Nanobody variants against a TfoX N-terminal domain-containing protein

Our target is a TfoX N-terminal domain-containing protein from Micrococcales, and the sequence we use may be just one domain of it. The site is made mostly of loops and neighboring strands, and it presents a mixture of methionines, aromatic rings and charged side chains.

Here is the target sequence: MKLAPEDPRADLVGVLHDLARGVGSEGDVEVGTMFRSPGLRVGGTILAFLGFDGELIVKLPHARGQELIAAGEAAPVTMGTRTMKEWFELPSGDTPDQAYQAWLPLVREALAFVRGS

And here is the starting nanobody: EVQLVESGGGVVQPGRSLRLSCAASGFIISSYYMSWVRQAPGKGLEWIGDINPGGTTKYNPSLKSLVTISRDDSTNTLYLQMNSLRAEDTAIYYCAKLSSDDPSFFQLWGKGTLVTVSS

Predicted starting complex, target first:
């Protein structure tokens, strides 16, 4: 997925590639396009994708996502009048390295969740 | 293999109708909530509606008069009927498999089908 050069998310596409390498030890996690945005998938299943503001929207168990929200580390995802119970927004921080460090453990949790479901 | 494949998109004139299909494989659609969601250019996701296992539908209030969701259990296919199409209905349309008992649990998404409403 290639974004326009002036897109504020352009540096985060590189972070997605780094995450795919860091969590997909079997080489099965891929960067792709989800909802017109760059994202991560495994076996055709959406694992995570970038939101408009550069947050990572990640699939996690509801109880786990609620823990992160209570800790101030995530926010819920809504679609107009509908809120998703298994999808959560993670902030990127100020740099690509901060995004990678913050997101990597949660993307690992998301991969385990998707594989176990 | 569990899969959702949308079809029926294309270019249509304003004021016309269009029916989208979502063929499901690897699961029985009448056992789950199923949903249609769309994304217009430069916009976020917009929920259109869902249908529960019993066949009861619920719709986004802003779209309720324009859309109908139905299901054919014998072909394992979900449908979206859209009427009186307008330019603002131009979007990629996705079907989704939700959980069997909670329409907030989106489990699987289709690849999407593009609808362009243009004169």
């Amino acid at each position: 997925m290639k974004l326009a050069p002036e897109d504020p998310r352009a540096d985060l596409v590189g972070v997605l590639h780094d995450l795919a390498r860091g969590v997909g030890s079997e080489g099965d996690v891929e960067v792709g396009t989800m909802f017109r945005s760059p994202g991560l998938r495994v076996g055709g299943t959406i694992l995570a994708f970038l939101g408009f503001d550069g947050e990572l929207i990640v699939k996690l168990p509801h109880a786990r996502g609620q823990e992160l929200i209570a800790a101030g580390e995530a926010a819920p995802v809504t679609m107009g009048t509908r809120t998703m119970k298994e999808w959560f927004e993670l902030p990127s921080g100020d740099t690509p390295d901060q995004a990678y460090q913050a997101w990597l453990p949660l993307v690992r949790e998301a991969l385990a969740f998707v594989r176990g479901s | 293999e569990v899969q959702l494949v949308e079809s029926g998109g294309g270019v249509v004139q304003p004021g016309r109708s269009l029916r989208l299909s979502c063929a499901a494989s690897g699961f029985i659609i009448s056992s789950y909530y199923m949903s249609w969601v769309r994304q217009a250019p430069g916009k976020g996701l917009e929920w259109i509606g869902d249908i529960n296992p019993g066949g009861t539908t619920k719709y986004n209030p802003s779209l309720k008069s324009l859309v109908t969701i139905s299901r054919d259990d014998s072909t394992n296919t979900l449908y979206l009927q859209m009427n009186s199409l307008r330019a603002e209905d131009t979007a990629i349309y996705y079907c989704a498999k939700l959980s069997s008992d909670d329409p907030s649990f989106f489990q699987l998404w289709g690849k999407g089908t593009l609808v362009t409403v243009s004169s």

Residues are numbered sequentially along each chain, without an antibody numbering scheme. Every structure and binding outcome here is a computer prediction, and none has been measured.

In the starting model, the nanobody's framework residues V37, L45, W47, Y94 and W109 gather around the target's F35, M79 and M84. CDR2 lies near the target's R82, and CDR3 runs along the target from R82 to W87. We compare each candidate with the working design, meaning the best one so far.

We begin with D50K/D102Y. The nanobody's D50, in CDR2, forms a salt bridge with the target's R82, and its D102, in CDR3, forms one with the target's K85. Predicted binding is reduced. The model cannot place this variant reliably, so we have no new contacts to read. Removing acids that face positive charges, and putting a lysine near an arginine, is a plausible cause.

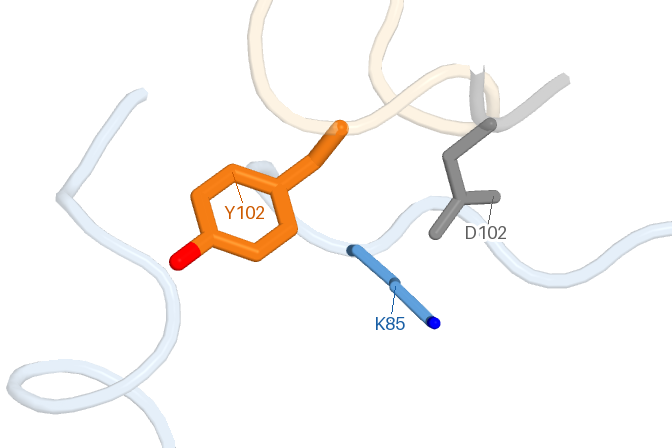
D102Y is laid onto the earlier pose near target K85, with the old side chain gray, the new one orange and the target residue blue. Dashes in these pictures mark polar contacts in a single prediction; only those that persist from model to model count as bonds in the text.

Now take D102Y alone, replacing only the aspartate that pairs with the target's K85. This is predicted to be harmful. The pose is again uncertain, but we learn that this replacement is costly even with the nanobody's D50 intact, probably because neutral tyrosine cannot supply the charge that suits a lysine.

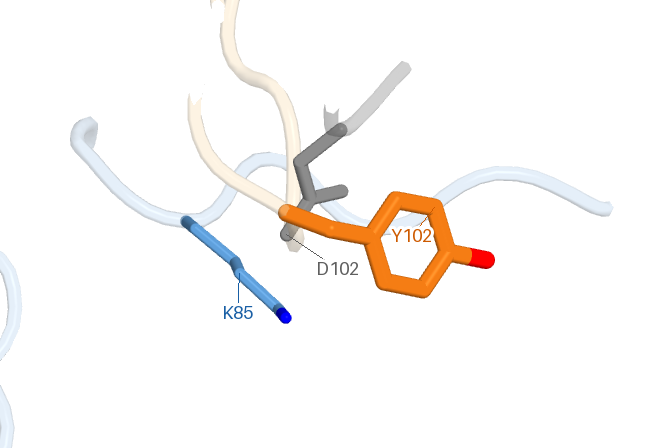
D102Y is overlaid on the earlier pose beside target K85.

The next candidate is P103Y/S104D, both in CDR3. P103 rests against the target's R82 and hydrogen-bonds to it through its backbone, while S104 lies against the target's K85 and shares a backbone-to-backbone hydrogen bond with it. The pair is computed to be unfavorable, and no dependable structure emerges. Losing proline may loosen the loop, although this candidate cannot separate the two replacements.

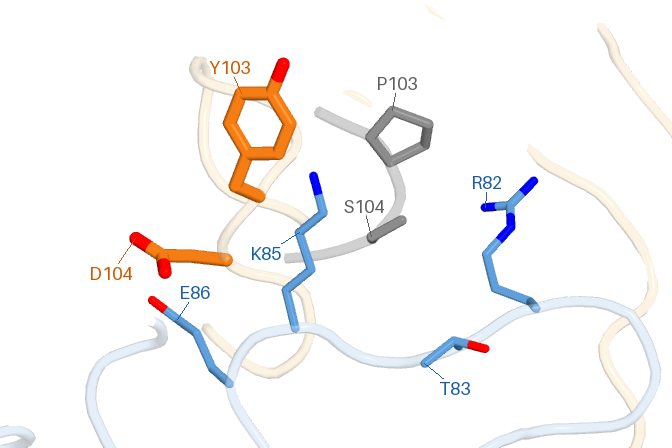
P103Y/S104D is laid onto the earlier pose with target R82, T83, K85 and E86.

With P103Q/F105Q, we replace that same proline beside the target's R82, along with the CDR3 phenylalanine that leans on the target's K85 and E86. The result is a poorer predicted binder, so the starting sequence remains our working design. Its contacts are unresolved. Both candidates lacking P103 have fared worse, which suggests a role for its rigid ring, but each carries a second change.

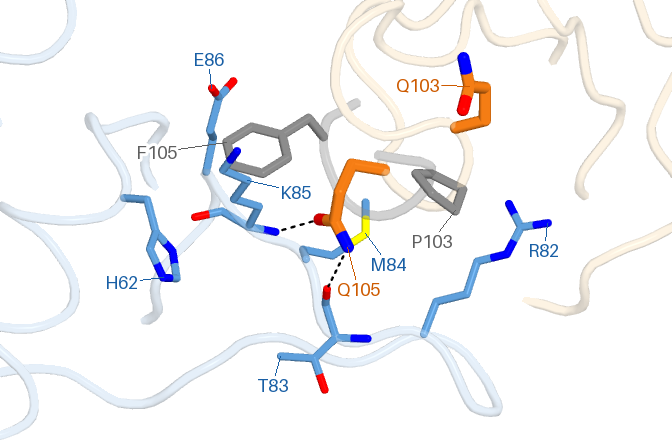
P103Q/F105Q is shown with target H62 and R82 through E86.

Consider S104D/F105I. The nanobody's serine is bonded to the backbone of the target's K85, and its phenylalanine touches both K85 and E86. Predicted binding is improved, and this becomes the working design. D104 keeps the backbone bond and adds a salt bridge to the target's R82, while I105 touches the same residues as the ring did. Elsewhere, the nanobody's K58 no longer sits close to the like-charged R82, its P103 stops resting against that arginine, and its W109 reaches the target's M34. The new charge pair is an attractive explanation, though neither replacement is isolated.

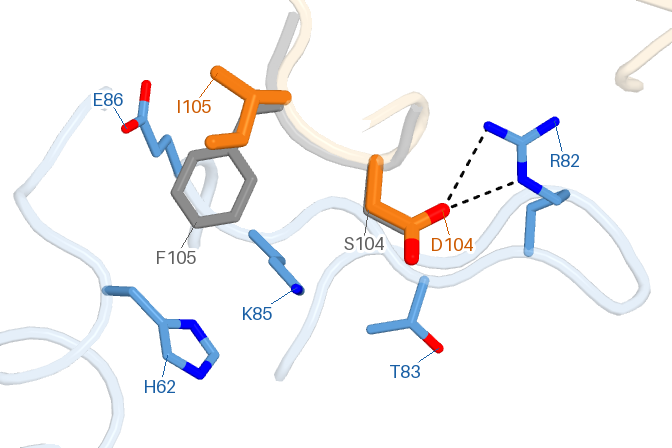
S104D/F105I appears among target H62, R82, T83, K85 and E86.

From there, D104E/I105E lengthens the acid paired with the target's R82 and puts a charge in place of the isoleucine against the target's K85 and E86. It is predicted to diminish binding sharply. With no trustworthy pose, we can only infer why: the longer acid may fit badly, and the nanobody's new E105 may repel the target's E86.

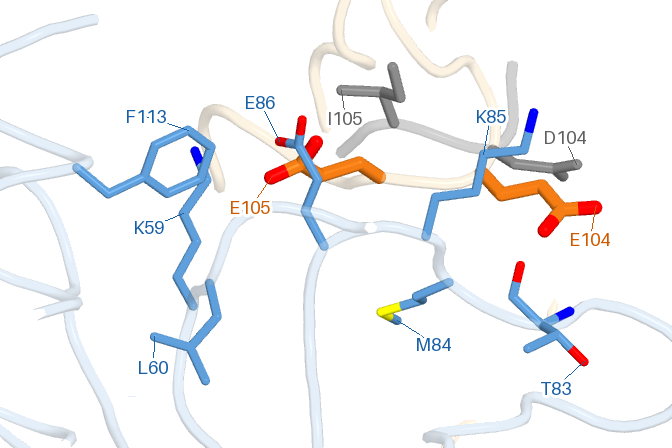
D104E/I105E is overlaid on the earlier pose, with target residues including K59, K85 and E86.

Next is L98G, near the beginning of CDR3, where the leucine only grazes the target's R82. This replacement is predicted to be helpful, and we carry it forward. Glycine makes no persistent contact with the target, so the contacts do not explain the gain. Perhaps removing the side chain gives the loop room to settle.

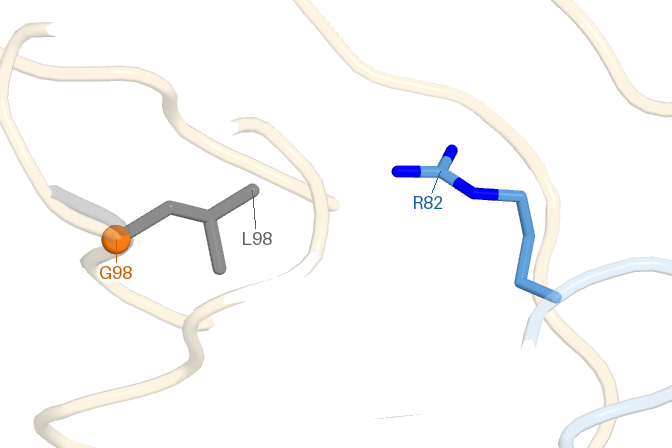
L98G is shown near target R82.

F106V changes a CDR3 residue that nestles against the target's M79 and M84 while its backbone hydrogen-bonds to the target's W87. Predicted binding is reduced. Valine merely brushes the target's K59 and W87, and the nanobody's P103 loses its backbone bond to R82. Flexible methionines mold well around aromatic rings, and valine is probably too short to reach them.

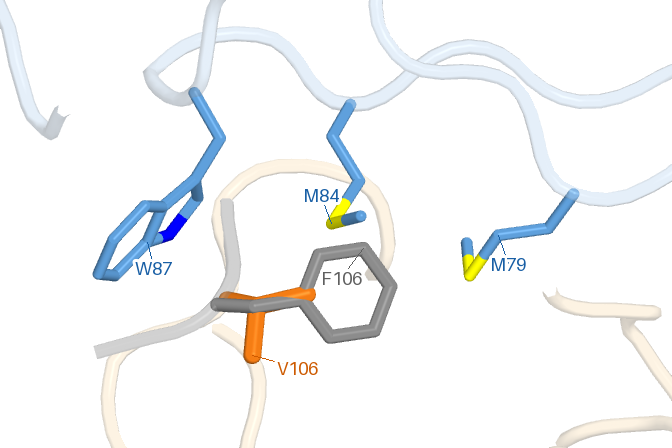
F106V is shown with target M79, M84 and W87.

D102Y/F106M replaces both the acid paired with the target's K85 and the ring against the target's M79 and M84. This is a far poorer predicted binder, and the model finds no convincing placement for it. D102Y was already costly alone in the starting design, so we cannot tell how well methionine itself would serve at position 106.

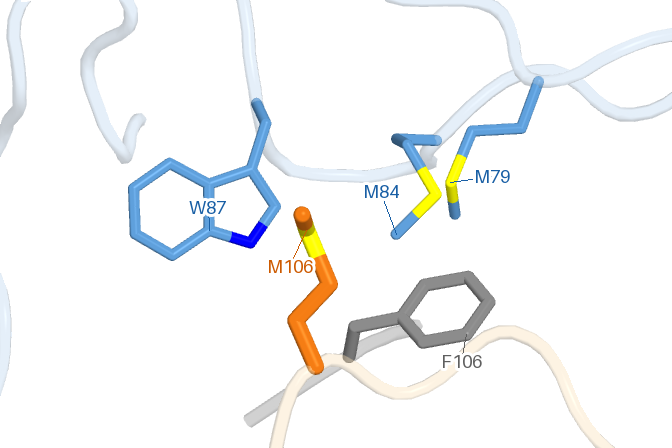
F106M is drawn beside target M79, M84 and W87.

D102Y/F106R changes the same partners of the target's K85, M79 and M84, this time with arginine in place of the ring. It is computed to be strongly unfavorable. The geometry is unresolved, but a charge in a greasy patch could well compound the loss of the acid.

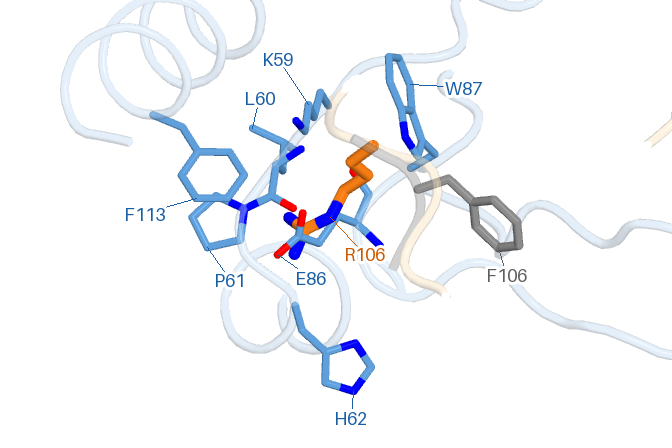
F106R is laid onto the earlier pose, with target residues including K59, H62, E86 and W87.

Now we come to F106Y/Q107D. The phenylalanine sits against the target's M79 and M84, and the neighboring CDR3 glutamine makes only glancing contact with the target's K59. The pair is predicted to boost binding, and it joins the working design. Y106 preserves the methionine contacts and the backbone bond to the target's W87. D107 forms a salt bridge with K59, but also comes close to the target's negatively charged E86. The gain could come from the tyrosine, the new charge pair or both.

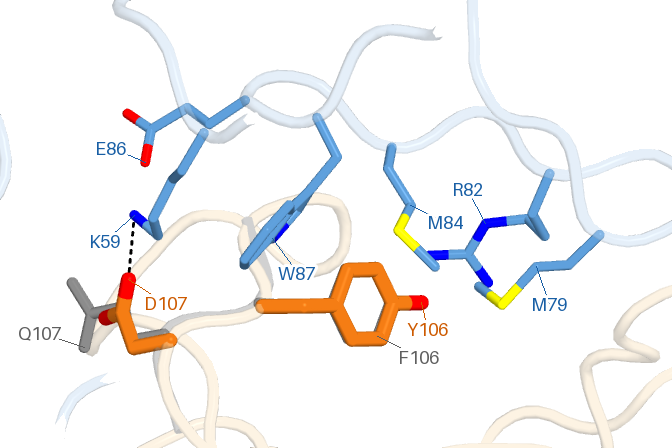
F106Y/Q107D appears with target K59, M79, R82, M84, E86 and W87.

I105Y/D107Q replaces the isoleucine lying against the target's K85 and E86, and returns the aspartate near the target's K59 and E86 to glutamine. This is computed to be favorable, and we keep both replacements. Y105 still lies against K85 and E86, while Q107 makes a backbone hydrogen bond to K59. The framework's Q39 now touches the target's F35 and R36 and hydrogen-bonds to the backbone of F35. In exchange, the nanobody's D102 and D104 lose some packing against K85, and P103 loses its bond to R82. Relief of repulsion near E86 may offset the lost salt bridge, and tyrosine may seat the loop better, but we cannot divide the credit.

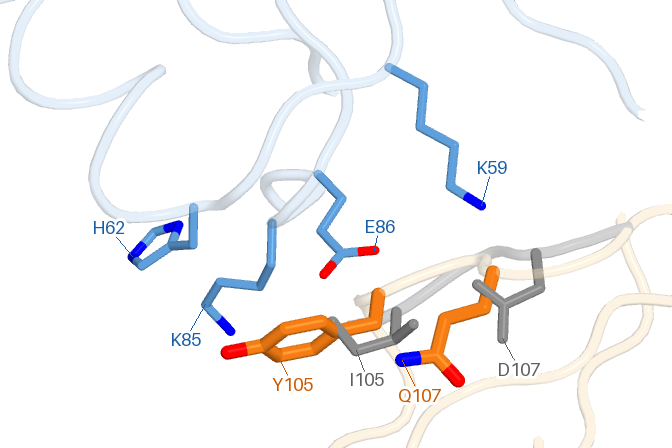
I105Y/D107Q is shown with target K59, H62, K85 and E86.

What about D104E by itself? The nanobody's aspartate holds a salt bridge with the target's R82 and a backbone bond with its K85, and glutamate is just one methylene longer. Predicted binding is greatly reduced. E104 keeps the backbone bond and still touches R82, but its salt bridge moves to K85, and it hydrogen-bonds to the backbone of the target's T83. The nanobody's Y105 reaches the target's H62, while Q39 loses its hold on F35 and R36. The likely lesson is that length decides which partner an acid finds, and new contacts need not repay the ones they displace.

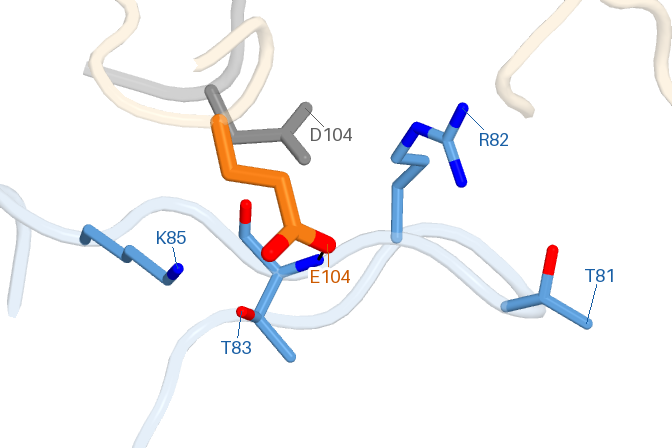
D104E is drawn among target T81, R82, T83 and K85.

Back in CDR2, D50Q puts a neutral amide in place of the acid that pairs with the target's R82. It is predicted to be very harmful. The model settles on no clear arrangement, but this single replacement suggests that R82 needs the charge or compact shape of D50, even with the nanobody's D104 available.

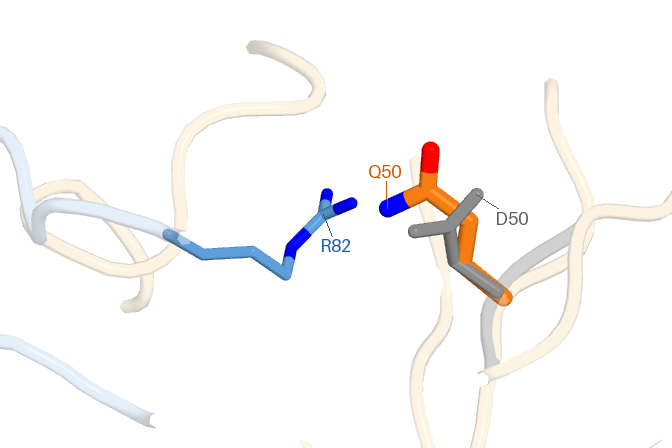
D50Q is overlaid on the earlier pose next to target R82.

D102F puts a phenyl ring where the nanobody's aspartate pairs with the target's K85. We get a much poorer predicted binder. The ring finds no lasting partner on the target, and the nanobody's D104 loses its salt bridge to R82 while settling against K85. So D102 may both engage the lysine and help keep the nearby acid directed toward the arginine.

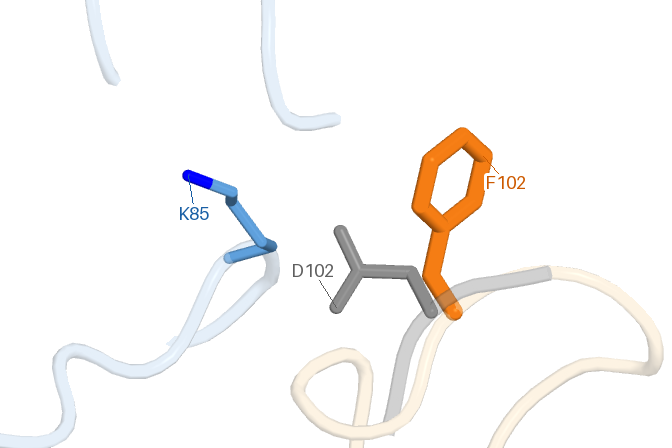
D102F is shown beside target K85.

In D102Y/Y106D, an acid and a ring trade places, the acid having faced the target's K85 and the ring its M79 and M84. The swap is predicted to diminish binding severely, and it yields no reliable pose. Overall composition is the same, so the probable trouble is location: the lysine loses its countercharge, and the methionines are offered a carboxylate.

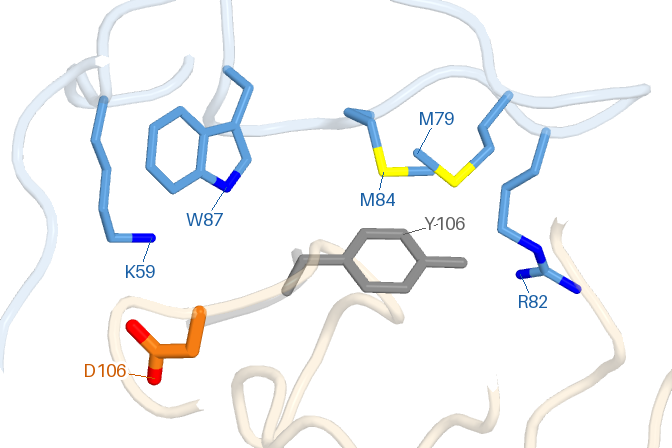
Y106D appears with target K59, M79, R82, M84 and W87.

The best design overall is therefore the one reached with I105Y/D107Q. It differs from the start by L98G/S104D/F105Y/F106Y, with position 107 back at its original glutamine. It is a far better predicted binder than the starting nanobody, and its interface is modelled with confidence.

Here is its sequence: EVQLVESGGGVVQPGRSLRLSCAASGFIISSYYMSWVRQAPGKGLEWIGDINPGGTTKYNPSLKSLVTISRDDSTNTLYLQMNSLRAEDTAIYYCAKGSSDDPDYYQLWGKGTLVTVSS

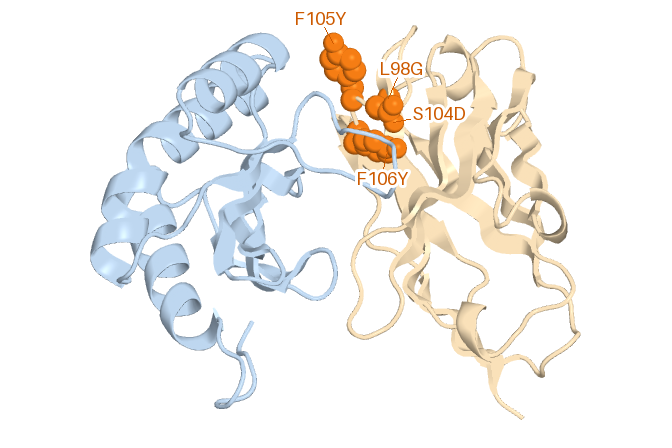
The whole final complex has the target in pale blue and the nanobody in pale orange, with side chains that differ from the start as orange spheres.

So what does this target want from a binder? The predictions favor aspartates facing its basic loop, with the nanobody's D50 and D104 at the target's R82 and its D102 at the target's K85. They also favor an aromatic ring at nanobody position 106, against the target's M79 and M84. Around these, the modelled framework covers the target's M34, F35, R36 and M79, although no replacement tests those framework positions.

In the rest of CDR3, the predictions prefer glycine to leucine at 98. On the less direct evidence of paired replacements, they favor proline at 103, tyrosine at 105 and 106, and glutamine at 107. What they advise against is a neutral or positive residue at 50, an aromatic ring at 102, the longer glutamate at 104, and a small side chain at 106, where charged ones are also suspect.